# Recognizing a mixed charged and nonpolar surface on an NTP pyrophosphohydrolase

A surface that mixes charged and nonpolar groups poses a double problem. A binder gains by shielding hydrocarbon from water, but pays for any polar group it buries without a partner. The site considered here, on an NTP pyrophosphohydrolase from Bacilli, sets arginines and acidic residues beside leucines and isoleucines, across helix, strand and loop.

Target sequence: MHIFGTVKDGLNYKVRKGAYAVIFEEGYPKKVALIRAHGNQYFLPGGGVESDETDAQCLRRELLEETGHLIDEIRYLDHAQRYFLSTLPVVQPMINDGYFYTTRLGQKIQAPIETDNFLEWVDVRQSADLMFHEHQAWAIQKALDQLQDRP

Starting minibinder, 94 residues: GIKIIVDDPRVEVIALPRRDKDGRLILIIVLLIRDDDDDDDDDDSGNYKYYKLQFVLKSPLFTRSLKVADYDVNILAKKRSDGRYDVRIVVRRA

Modelled complex:
Amino acid sequence: MHIFGTVKDGLNYKVRKGAYAVIFEEGYPKKVALIRAHGNQYFLPGGGVESDETDAQCLRRELLEETGHLIDEIRYLDHAQRYFLSTLPVVQPMINDGYFYTTRLGQKIQAPIETDNFLEWVDVRQSADLMFHEHQAWAIQKALDQLQDRP
Amino acid sequence: GIKIIVDDPRVEVIALPRRDKDGRLILIIVLLIRDDDDDDDDDDSGNYKYYKLQFVLKSPLFTRSLKVADYDVNILAKKRSDGRYDVRIVVRRA
């Protein structure tokens, strides 16, 4: 289990499960698909898993919502937790319980529903410096390493 | 919340609410259906057809029954006291 952030004893952490997709440019791992939100904050596509859905259902829903694209070839990559303090609206210790997948971006079938999210293709070598969350940067590198180390 | 019940593993269902420009609540439902007619071809990448449905949710109770490809689709949406909808979508092979 990979853990990011500082774990402090005695805090009541609220756990939120998330599912996230690492999507490389088709046929070549030079660029990765990221979501730019709130000005210059960069994230992997994905989001919180709802109680009635699987990780795959969550990814299909989030990608359609955020980008308007279908996805396929959803493959489990790894699992990591990120410990942090949410400060809005109040201070709340949080664990993002992140499940990471590689996927392929499919057909765009509509405009994205979320108008403040922008899909961008980013050079994988520069992506780690852009990522807002540590475990998402780690996930991109993990996925890239798997492509280069395939038997 | 949205509950999706499917009895065929070849079918994936995506459901999302959105507001249109007039503030009306639109339920978008996408069915992804895998084509299994080439079982000697192990390449499963892109043998999907998709069907997109849209419904305006206006009434406290909304129901629809329709056929999409070889599947019966049943939609039930109930308006909660807070104005949001609880939705159940059932997809069964016809």
């Amino acid at each position: 289990m990979h853990i990011f952030g500082t774990v402090k004893d005695g805090l009541n952490y609220k756990v939120r499960k998330g599912a996230y997709a690492v999507i490389f440019e088709e046929g070549y791992p030079k660029k990765v698909a990221l979501i730019r939100a709130h000005g210059n904050q960069y994230f992997l596509p994905g989001g919180g898993v709802e109680s009635d859905e699987t990780d795959a259902q969550c990814l299909r829903r989030e990608l359609l919502e955020e980008t308007g694209h279908l996805i396929d070839e959803i493959r489990y990559l790894d699992h990591a937790q990120r410990y942090f303090l949410s400060t809005l609206p109040v201070v709340q210790p949080m664990i993002n319980d992140g499940y990471f997948y590689t996927t392929r971006l499919g057909q765009k079938i509509q405009a994205p529903i979320e108008t403040d999210n922008f899909l961008e293709w980013v050079d994988v070598r520069q992506s780690a410096d852009l990522m807002f969350h540590e475990h998402q940067a780690w996930a991109i590198q993990k996925a890239l390493d798997q492509l280069q180390d395939r038997p | 919340g949205i509950k999706i019940i499917v009895d065929d593993p070849r079918v994936e269902v995506i459901a999302l609410p959105r507001r249109d420009k007039d503030g009306r609540l639109i339920l978008i439902i996408v069915l992804l259906i895998r084509d299994d007619d080439d079982d000697d071809d192990d390449d499963d990448s892109g043998n999907y057809k998709y069907y997109k449905l849209q419904f305006v949710l206006k009434s406290p109770l909304f129901t629809r029954s329709l056929k999409v490809a070889d599947y019966d689709v049943n939609i039930l949406a109930k308006k909660r006291s807070d104005g949001r909808y609880d939705v159940r979508i059932v997809v069964r092979r016809a």

Every structure and binding outcome described here is computed, not measured. Each design applies one or two swaps to the reference, the best binder so far. Swapped residues always belong to the binder, and target residues are identified as such.

## I2→V and L16→A

L16, on the binder's second strand, rests against target R61, L64 and I113, while I2, on the first, grazes target D52. The pair of swaps is expected to leave affinity about the same, and neither is kept.

A16 only brushes the target, but binder I28 now settles against target I113. This may compensate for the missing leucine.

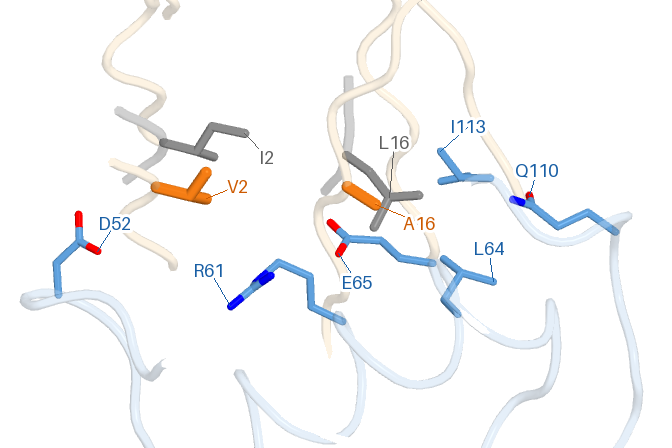
L16→A and I2→V near target D52, R61, L64 and I113, with old side chains gray, new ones orange and target residues blue. Each close-up shows one of several predicted models, with close polar atoms joined by dashes; a bond that most other predictions lack is treated as absent in the text.

## L16→F and Y50→V

L16 lies against target R61, L64 and I113, and Y50, on the fourth strand, covers target L70 and I109. This design is predicted to destabilize the complex.

F16 retains the leucine's contacts and adds target E65, whereas V50 no longer reaches target L70. That lost cover is a plausible cause, although the phenylalanine may contribute.

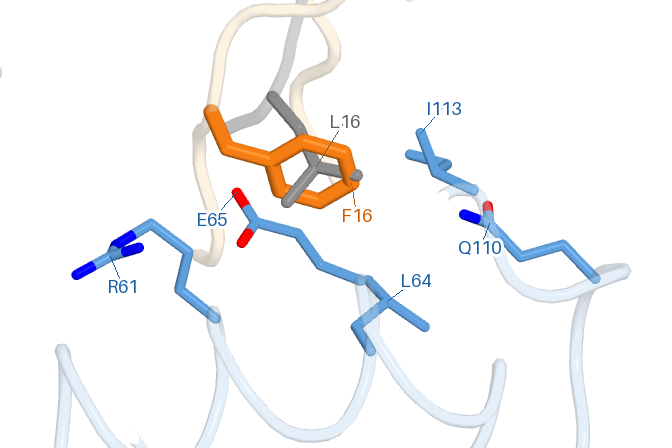
L16→F among target R61, L64, E65 and I113.

## V30→I

V30, on the third strand, meets target I109. Enlarging it by one carbon is expected to reduce affinity.

I30 keeps that contact and also reaches target L64, so the contacts alone do not explain the loss. The space may simply fit valine better.

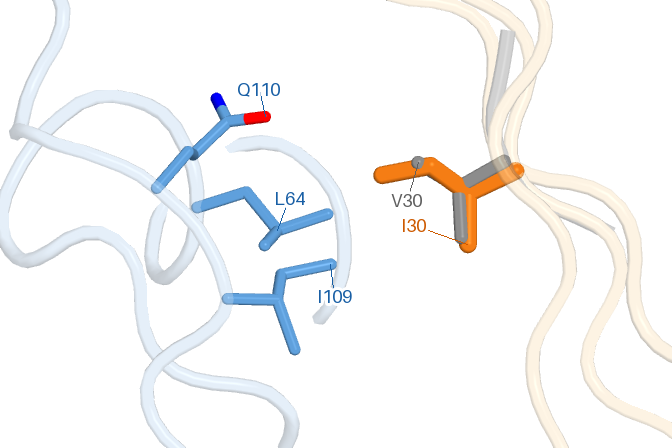
V30→I beside target L64, I109 and Q110.

## L16→W and K52→L

L16 touches target R61, L64 and I113, and K52, on the fourth strand, donates a hydrogen bond to target Q110. Together the swaps are expected to hurt severely.

No reliable bound arrangement emerges. The indole may be too large, and a leucine side chain cannot make the lysine's hydrogen bond, but this design cannot separate those effects.

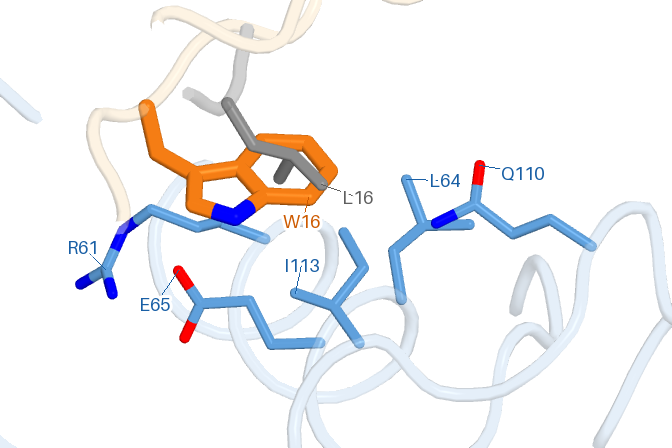
L16→W with target R61, L64, E65 and I113.

## L16→R

Here the leucine facing target R61, L64 and I113 is the only residue replaced. The swap is predicted to destabilize the complex.

R16 forms salt bridges with target E50 and E65 but sits close to the positive target R61. The binder shifts, gaining some contacts while losing those from its R18, L32 and K52 to target I113, L70 and Q110, respectively. Repulsion and displacement probably outweigh the new ion pairs.

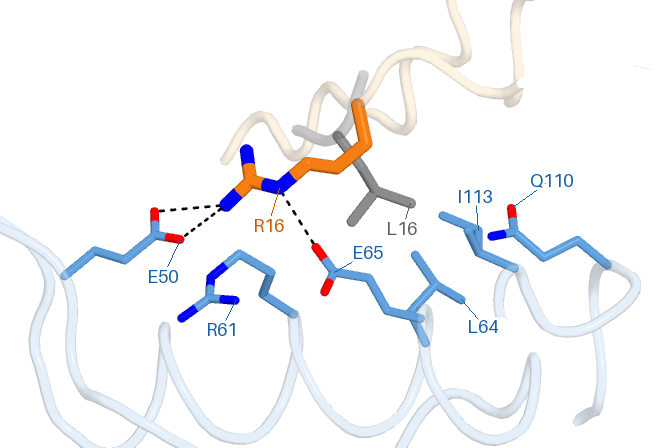
L16→R near target E50, R61, E65 and I113.

## I2→Q and Y50→V

I2 makes glancing contact with target D52, and Y50 spans target L70 and I109. Reduced affinity is expected from this combination.

Q2 stays at the fringe of the interface, while V50 again gives up target L70. The same loss with a different companion swap suggests that valine is too short here.

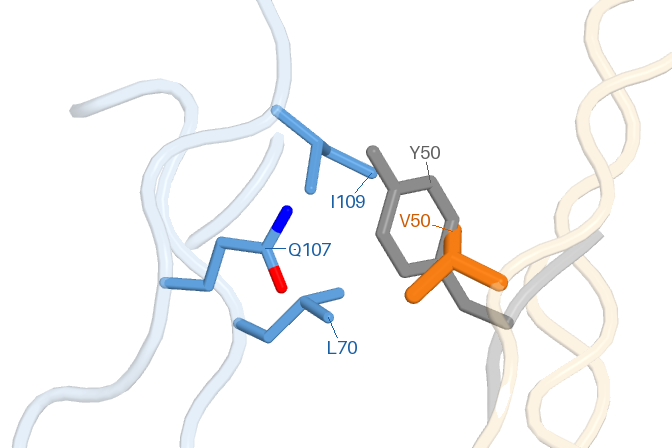
Y50→V opposite target L70, Q107 and I109.

## I28→V and Y50→P

I28, on the third strand, skims target Q110 and I113, while Y50 lies across target L70 and I109. These swaps are expected to hurt.

P50 holds target L70 but not I109. The binder moves, and its K52 trades target Q110 for the backbone of target I109. Proline lacks both the aromatic surface and a backbone NH, so it probably suits this strand poorly, though V28 may share the blame.

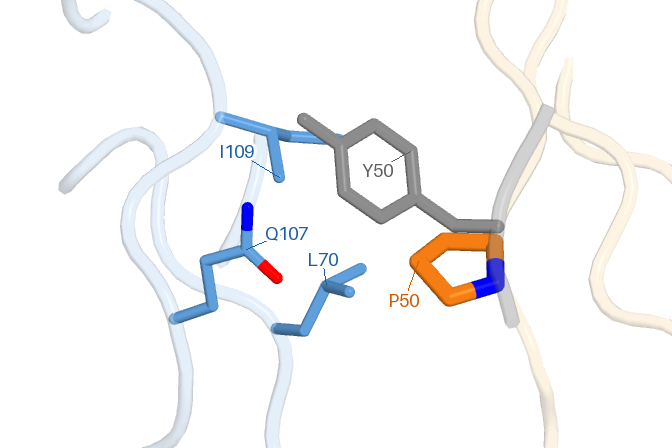
Y50→P beside target L70, Q107 and I109.

## E12→D and V30→M

E12, on the second strand, leans on target R60, and V30 on target I109. The design is predicted to destabilize the complex greatly.

The binder cannot be placed with confidence. Since even isoleucine is unfavorable at position 30, crowding by methionine is a reasonable suspicion.

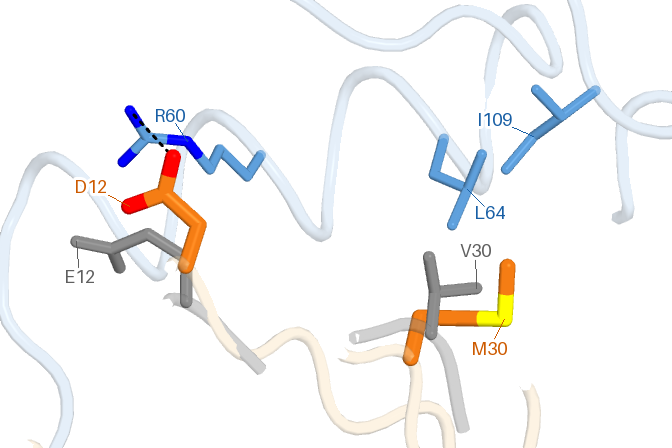
V30→M and E12→D with target R60, L64 and I109.

## A15→L and L16→E

A15 scarcely reaches target R61, while its neighbor L16 contacts target R61, L64 and I113. A large reduction in affinity is expected.

There is no dependable pose to inspect. Glutamate might seem a natural partner for the arginine, but stripping water from a carboxylate beside nonpolar side chains may cost more than pairing returns. L15 could add its own penalty.

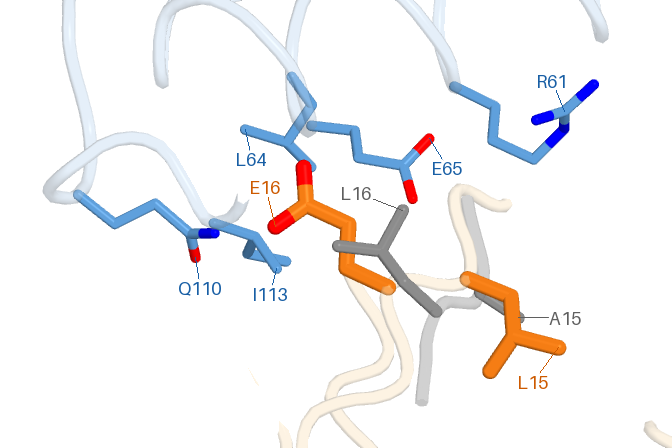
L16→E and A15→L, overlaid on the reference pose, near target R61, L64, E65 and I113.

## L32→Y and Y50→L

L32, on the third strand, sits against target R60 and L70, and Y50 against target L70 and I109. Exchanging their side chains is expected to hurt badly.

The modelled placement becomes uncertain. Composition is unchanged, so the likely problem is shape: too much bulk at 32, too little reach at 50, or both.

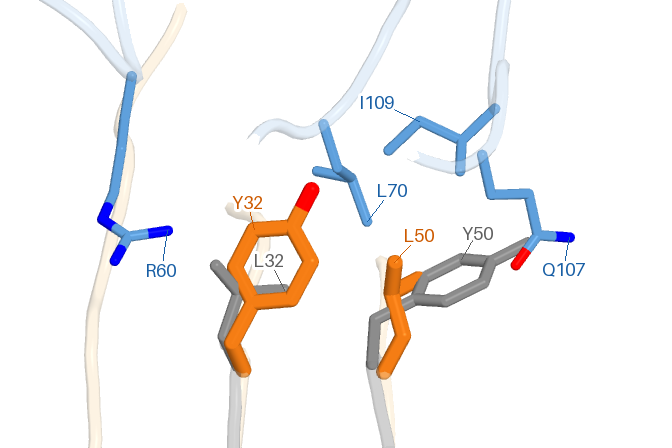
Y50→L and L32→Y, overlaid on the reference pose, with target R60, L70, Q107 and I109.

## E12→D and K49→Q

E12 touches target R60, whereas K49, on the fourth strand, has no persistent target partner. Predicted stability is essentially unchanged, and the starting design remains the reference.

D12 makes a salt bridge with target R60, but binder R34 also comes near that arginine, perhaps cancelling the benefit. This tolerance of aspartate points to methionine as the main liability in the earlier E12→D and V30→M pair.

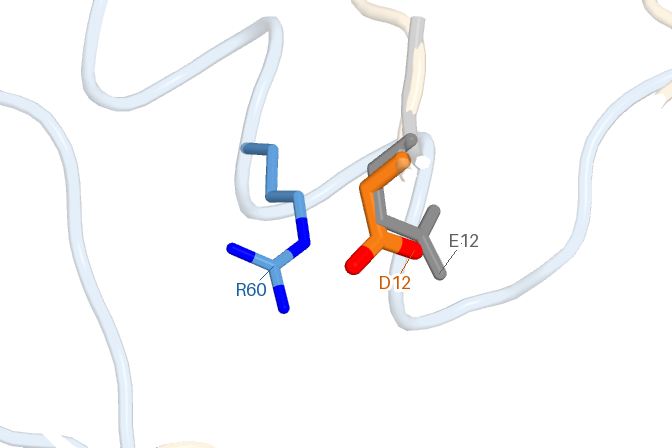
E12→D beside target R60.

## A15→L and Y48→L

A15 lightly touches target R61, and Y48, on the fourth strand, makes no lasting contact with the target. The swaps are expected to reduce affinity.

Neither leucine gains a partner, and binder L16 adds target E65. These contacts leave the result unexplained.

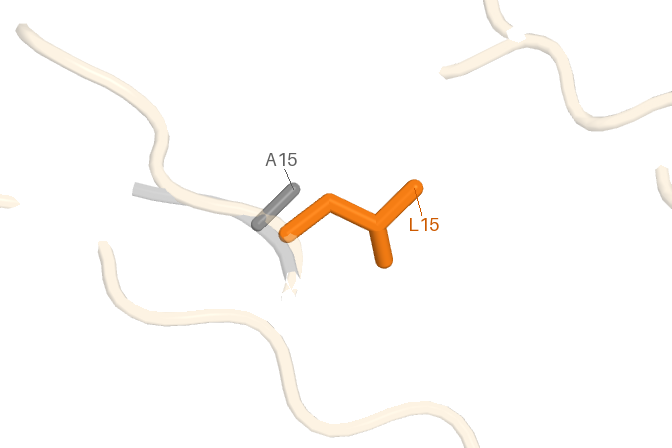
A15→L, with no target residue near enough to be drawn.

## P17→I and I28→L

P17, on the second strand, has no regular target contact, and I28 grazes target Q110 and I113. This design is predicted to stabilize the complex and becomes the reference.

I17 does not engage the target, and L28 only brushes target L64 and Q110. The gains lie elsewhere: binder L16 reaches target E65, binder D43 forms a salt bridge with target R75, and binder K52 hydrogen-bonds to the backbone of target I109. Removing proline may regularize the strand, but either swap could be responsible.

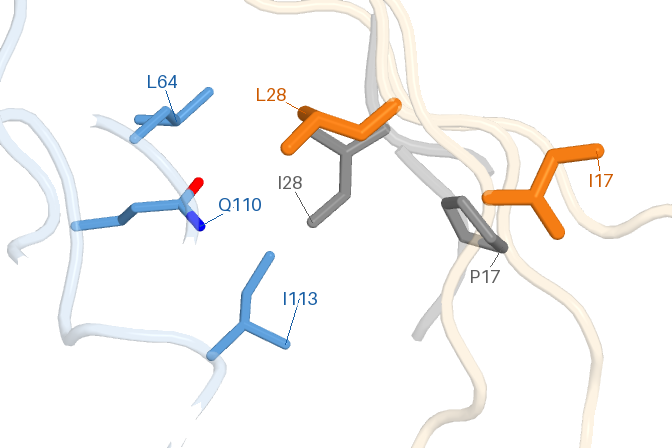
I28→L and P17→I with target L64, Q110 and I113.

## E12→T and I14→D

In the new reference, E12 forms a salt bridge with target R60, and I14, on the same strand, lies against target R60 and R61. Replacing both is expected to reduce affinity sharply.

No convincing complex is obtained. Threonine gives up the ion pair, and aspartate probably cannot replace isoleucine against the arginines, whose long side chains offer hydrocarbon as well as charge.

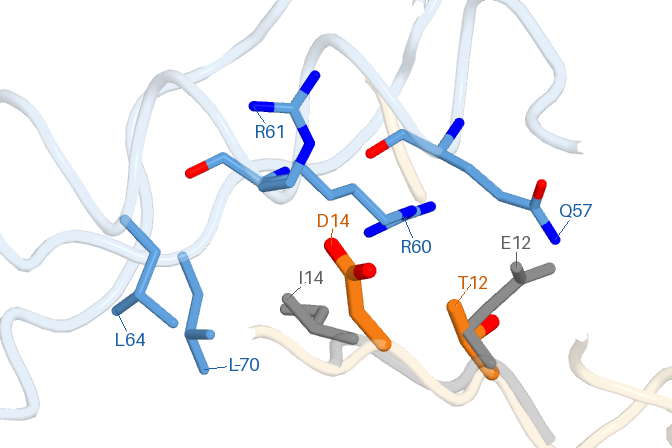
I14→D and E12→T, overlaid on the reference pose, near target Q57, R60, R61 and L64.

## I14→W and K52→Y

I14 contacts target R60 and R61, while K52 bonds to the backbone of target I109. Strong destabilization of the complex is predicted.

The binder's position is too uncertain to assign contacts. Tryptophan may crowd the target helix, and tyrosine may fail to reproduce the lysine's hydrogen bond.

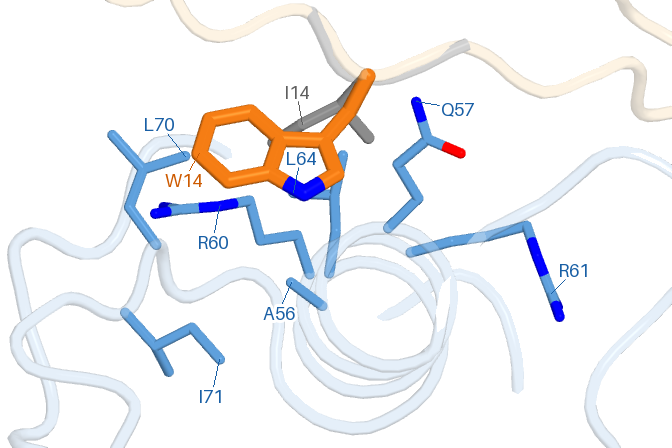
I14→W, overlaid on the reference pose, among target Q57, R60, R61, L64 and L70.

## R18→H

R18, on the second strand, rests on target I113. The swap is expected to enhance affinity, and H18 joins I17 and L28 in the reference.

Histidine keeps the same partner, while binder E12 stops packing against target R60 and binder D43 loses its bridge to target R75. The contacts do not account for the gain, though a compact, mostly neutral ring may suit a nonpolar neighbor better than arginine does.

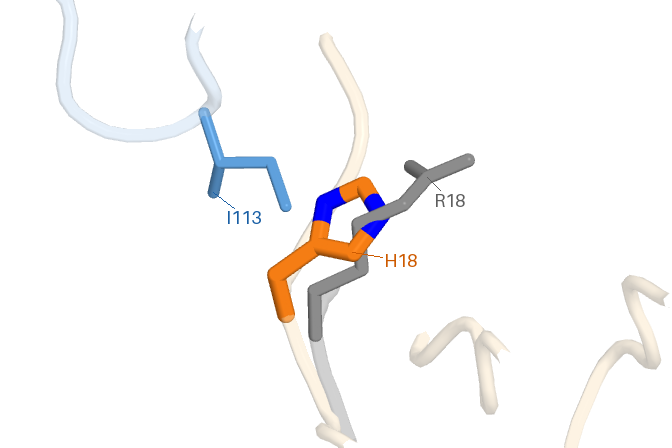
R18→H beside target I113.

## L16→W

L16 now touches target R61, E65 and I113. Tryptophan in its place is expected to hurt greatly.

Again no trustworthy pose is found, this time with binder K52 intact. Tryptophan alone is therefore enough to cause the predicted loss in this reference, most likely because it exceeds the available room.

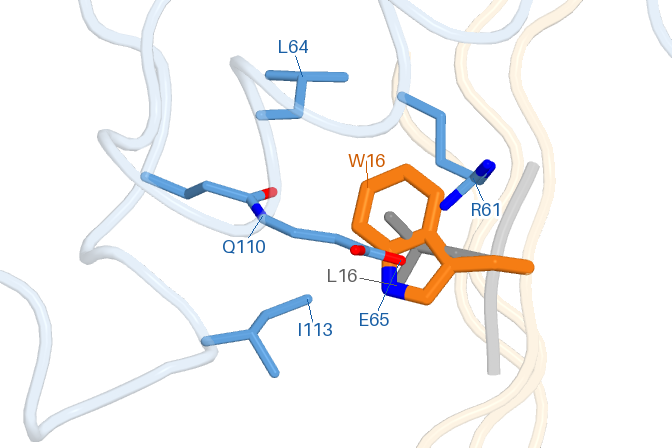
L16→W near target R61, L64, E65 and I113.

## D43→I and D44→N

D43 and D44 lie in an aspartate-rich binder loop, and neither holds steadily to the target. These swaps are expected to help, and both are kept.

N44 nestles against target E73 and I74 and hydrogen-bonds to their backbone, including a main-chain to main-chain bond with E73. I43 merely skims target R60 and D72, while binder Y48 now contacts and hydrogen-bonds to target D72. Less negative charge probably lets the loop approach this acidic edge, an effect to which both swaps could contribute.

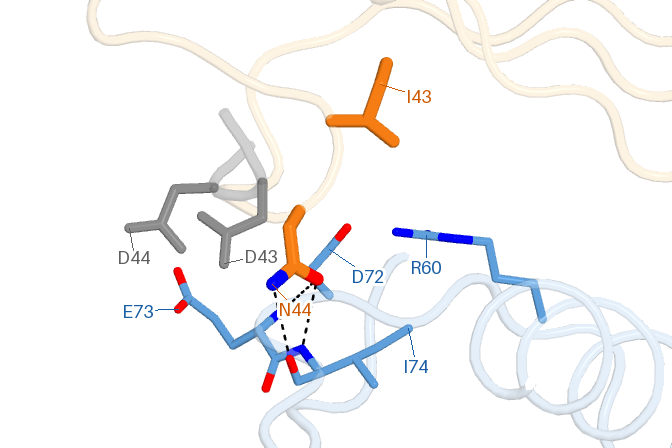
D44→N and D43→I near target R60, D72, E73 and I74, with the previous binder overlaid on the new pose.

## What the target asks of a binder

The best design carries P17→I, R18→H, I28→L, D43→I and D44→N. Together they are expected to enhance affinity greatly over the start, and the interface is modelled with confidence.

Final sequence: GIKIIVDDPRVEVIALIHRDKDGRLILLIVLLIRDDDDDDDDINSGNYKYYKLQFVLKSPLFTRSLKVADYDVNILAKKRSDGRYDVRIVVRRA

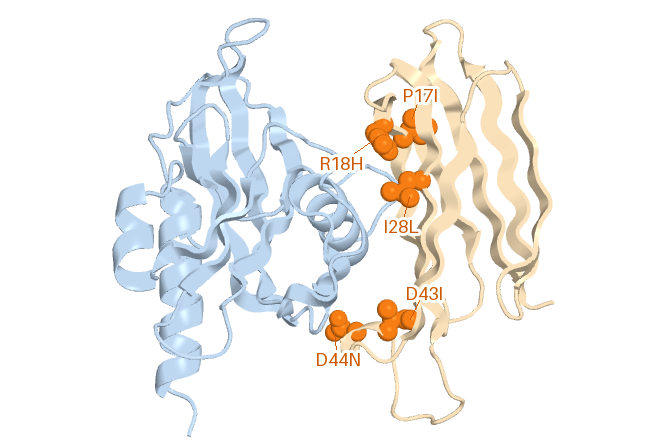
The whole final complex, with the target pale blue, the binder pale orange and side chains that differ from the start as orange spheres.

The predictions favor a binder sheet with closely fitted nonpolar side chains: I14 against target R60 and R61, L16 against target E65 and I113, V30 against target I109, and L32 against target R60 and L70. Position 16 appears to tolerate alanine, whereas position 50 seems to need the reach of tyrosine, which spans target L70, Q107 and I109.

Around this center, they favor histidine at 18 beside target I113, and hydrogen-bonding groups at the rim: binder K52 to the backbone of target I109, binder Y48 to target D72, and binder N44, in a less acidic loop, to the backbone of target E73 and I74. Binder I17 and L28 are favored as a pair despite little direct contact.

They argue against tryptophan or arginine at 16 and extra bulk at 30. Paired swaps also caution, less directly, against acids at 14 or 16, large aromatics at 14 or 32, leucine at 15, smaller residues at 50 and loss of the lysine at 52. Despite the charges on this target, the favored binder keeps its central contacts nonpolar and places its polar partners at the edges.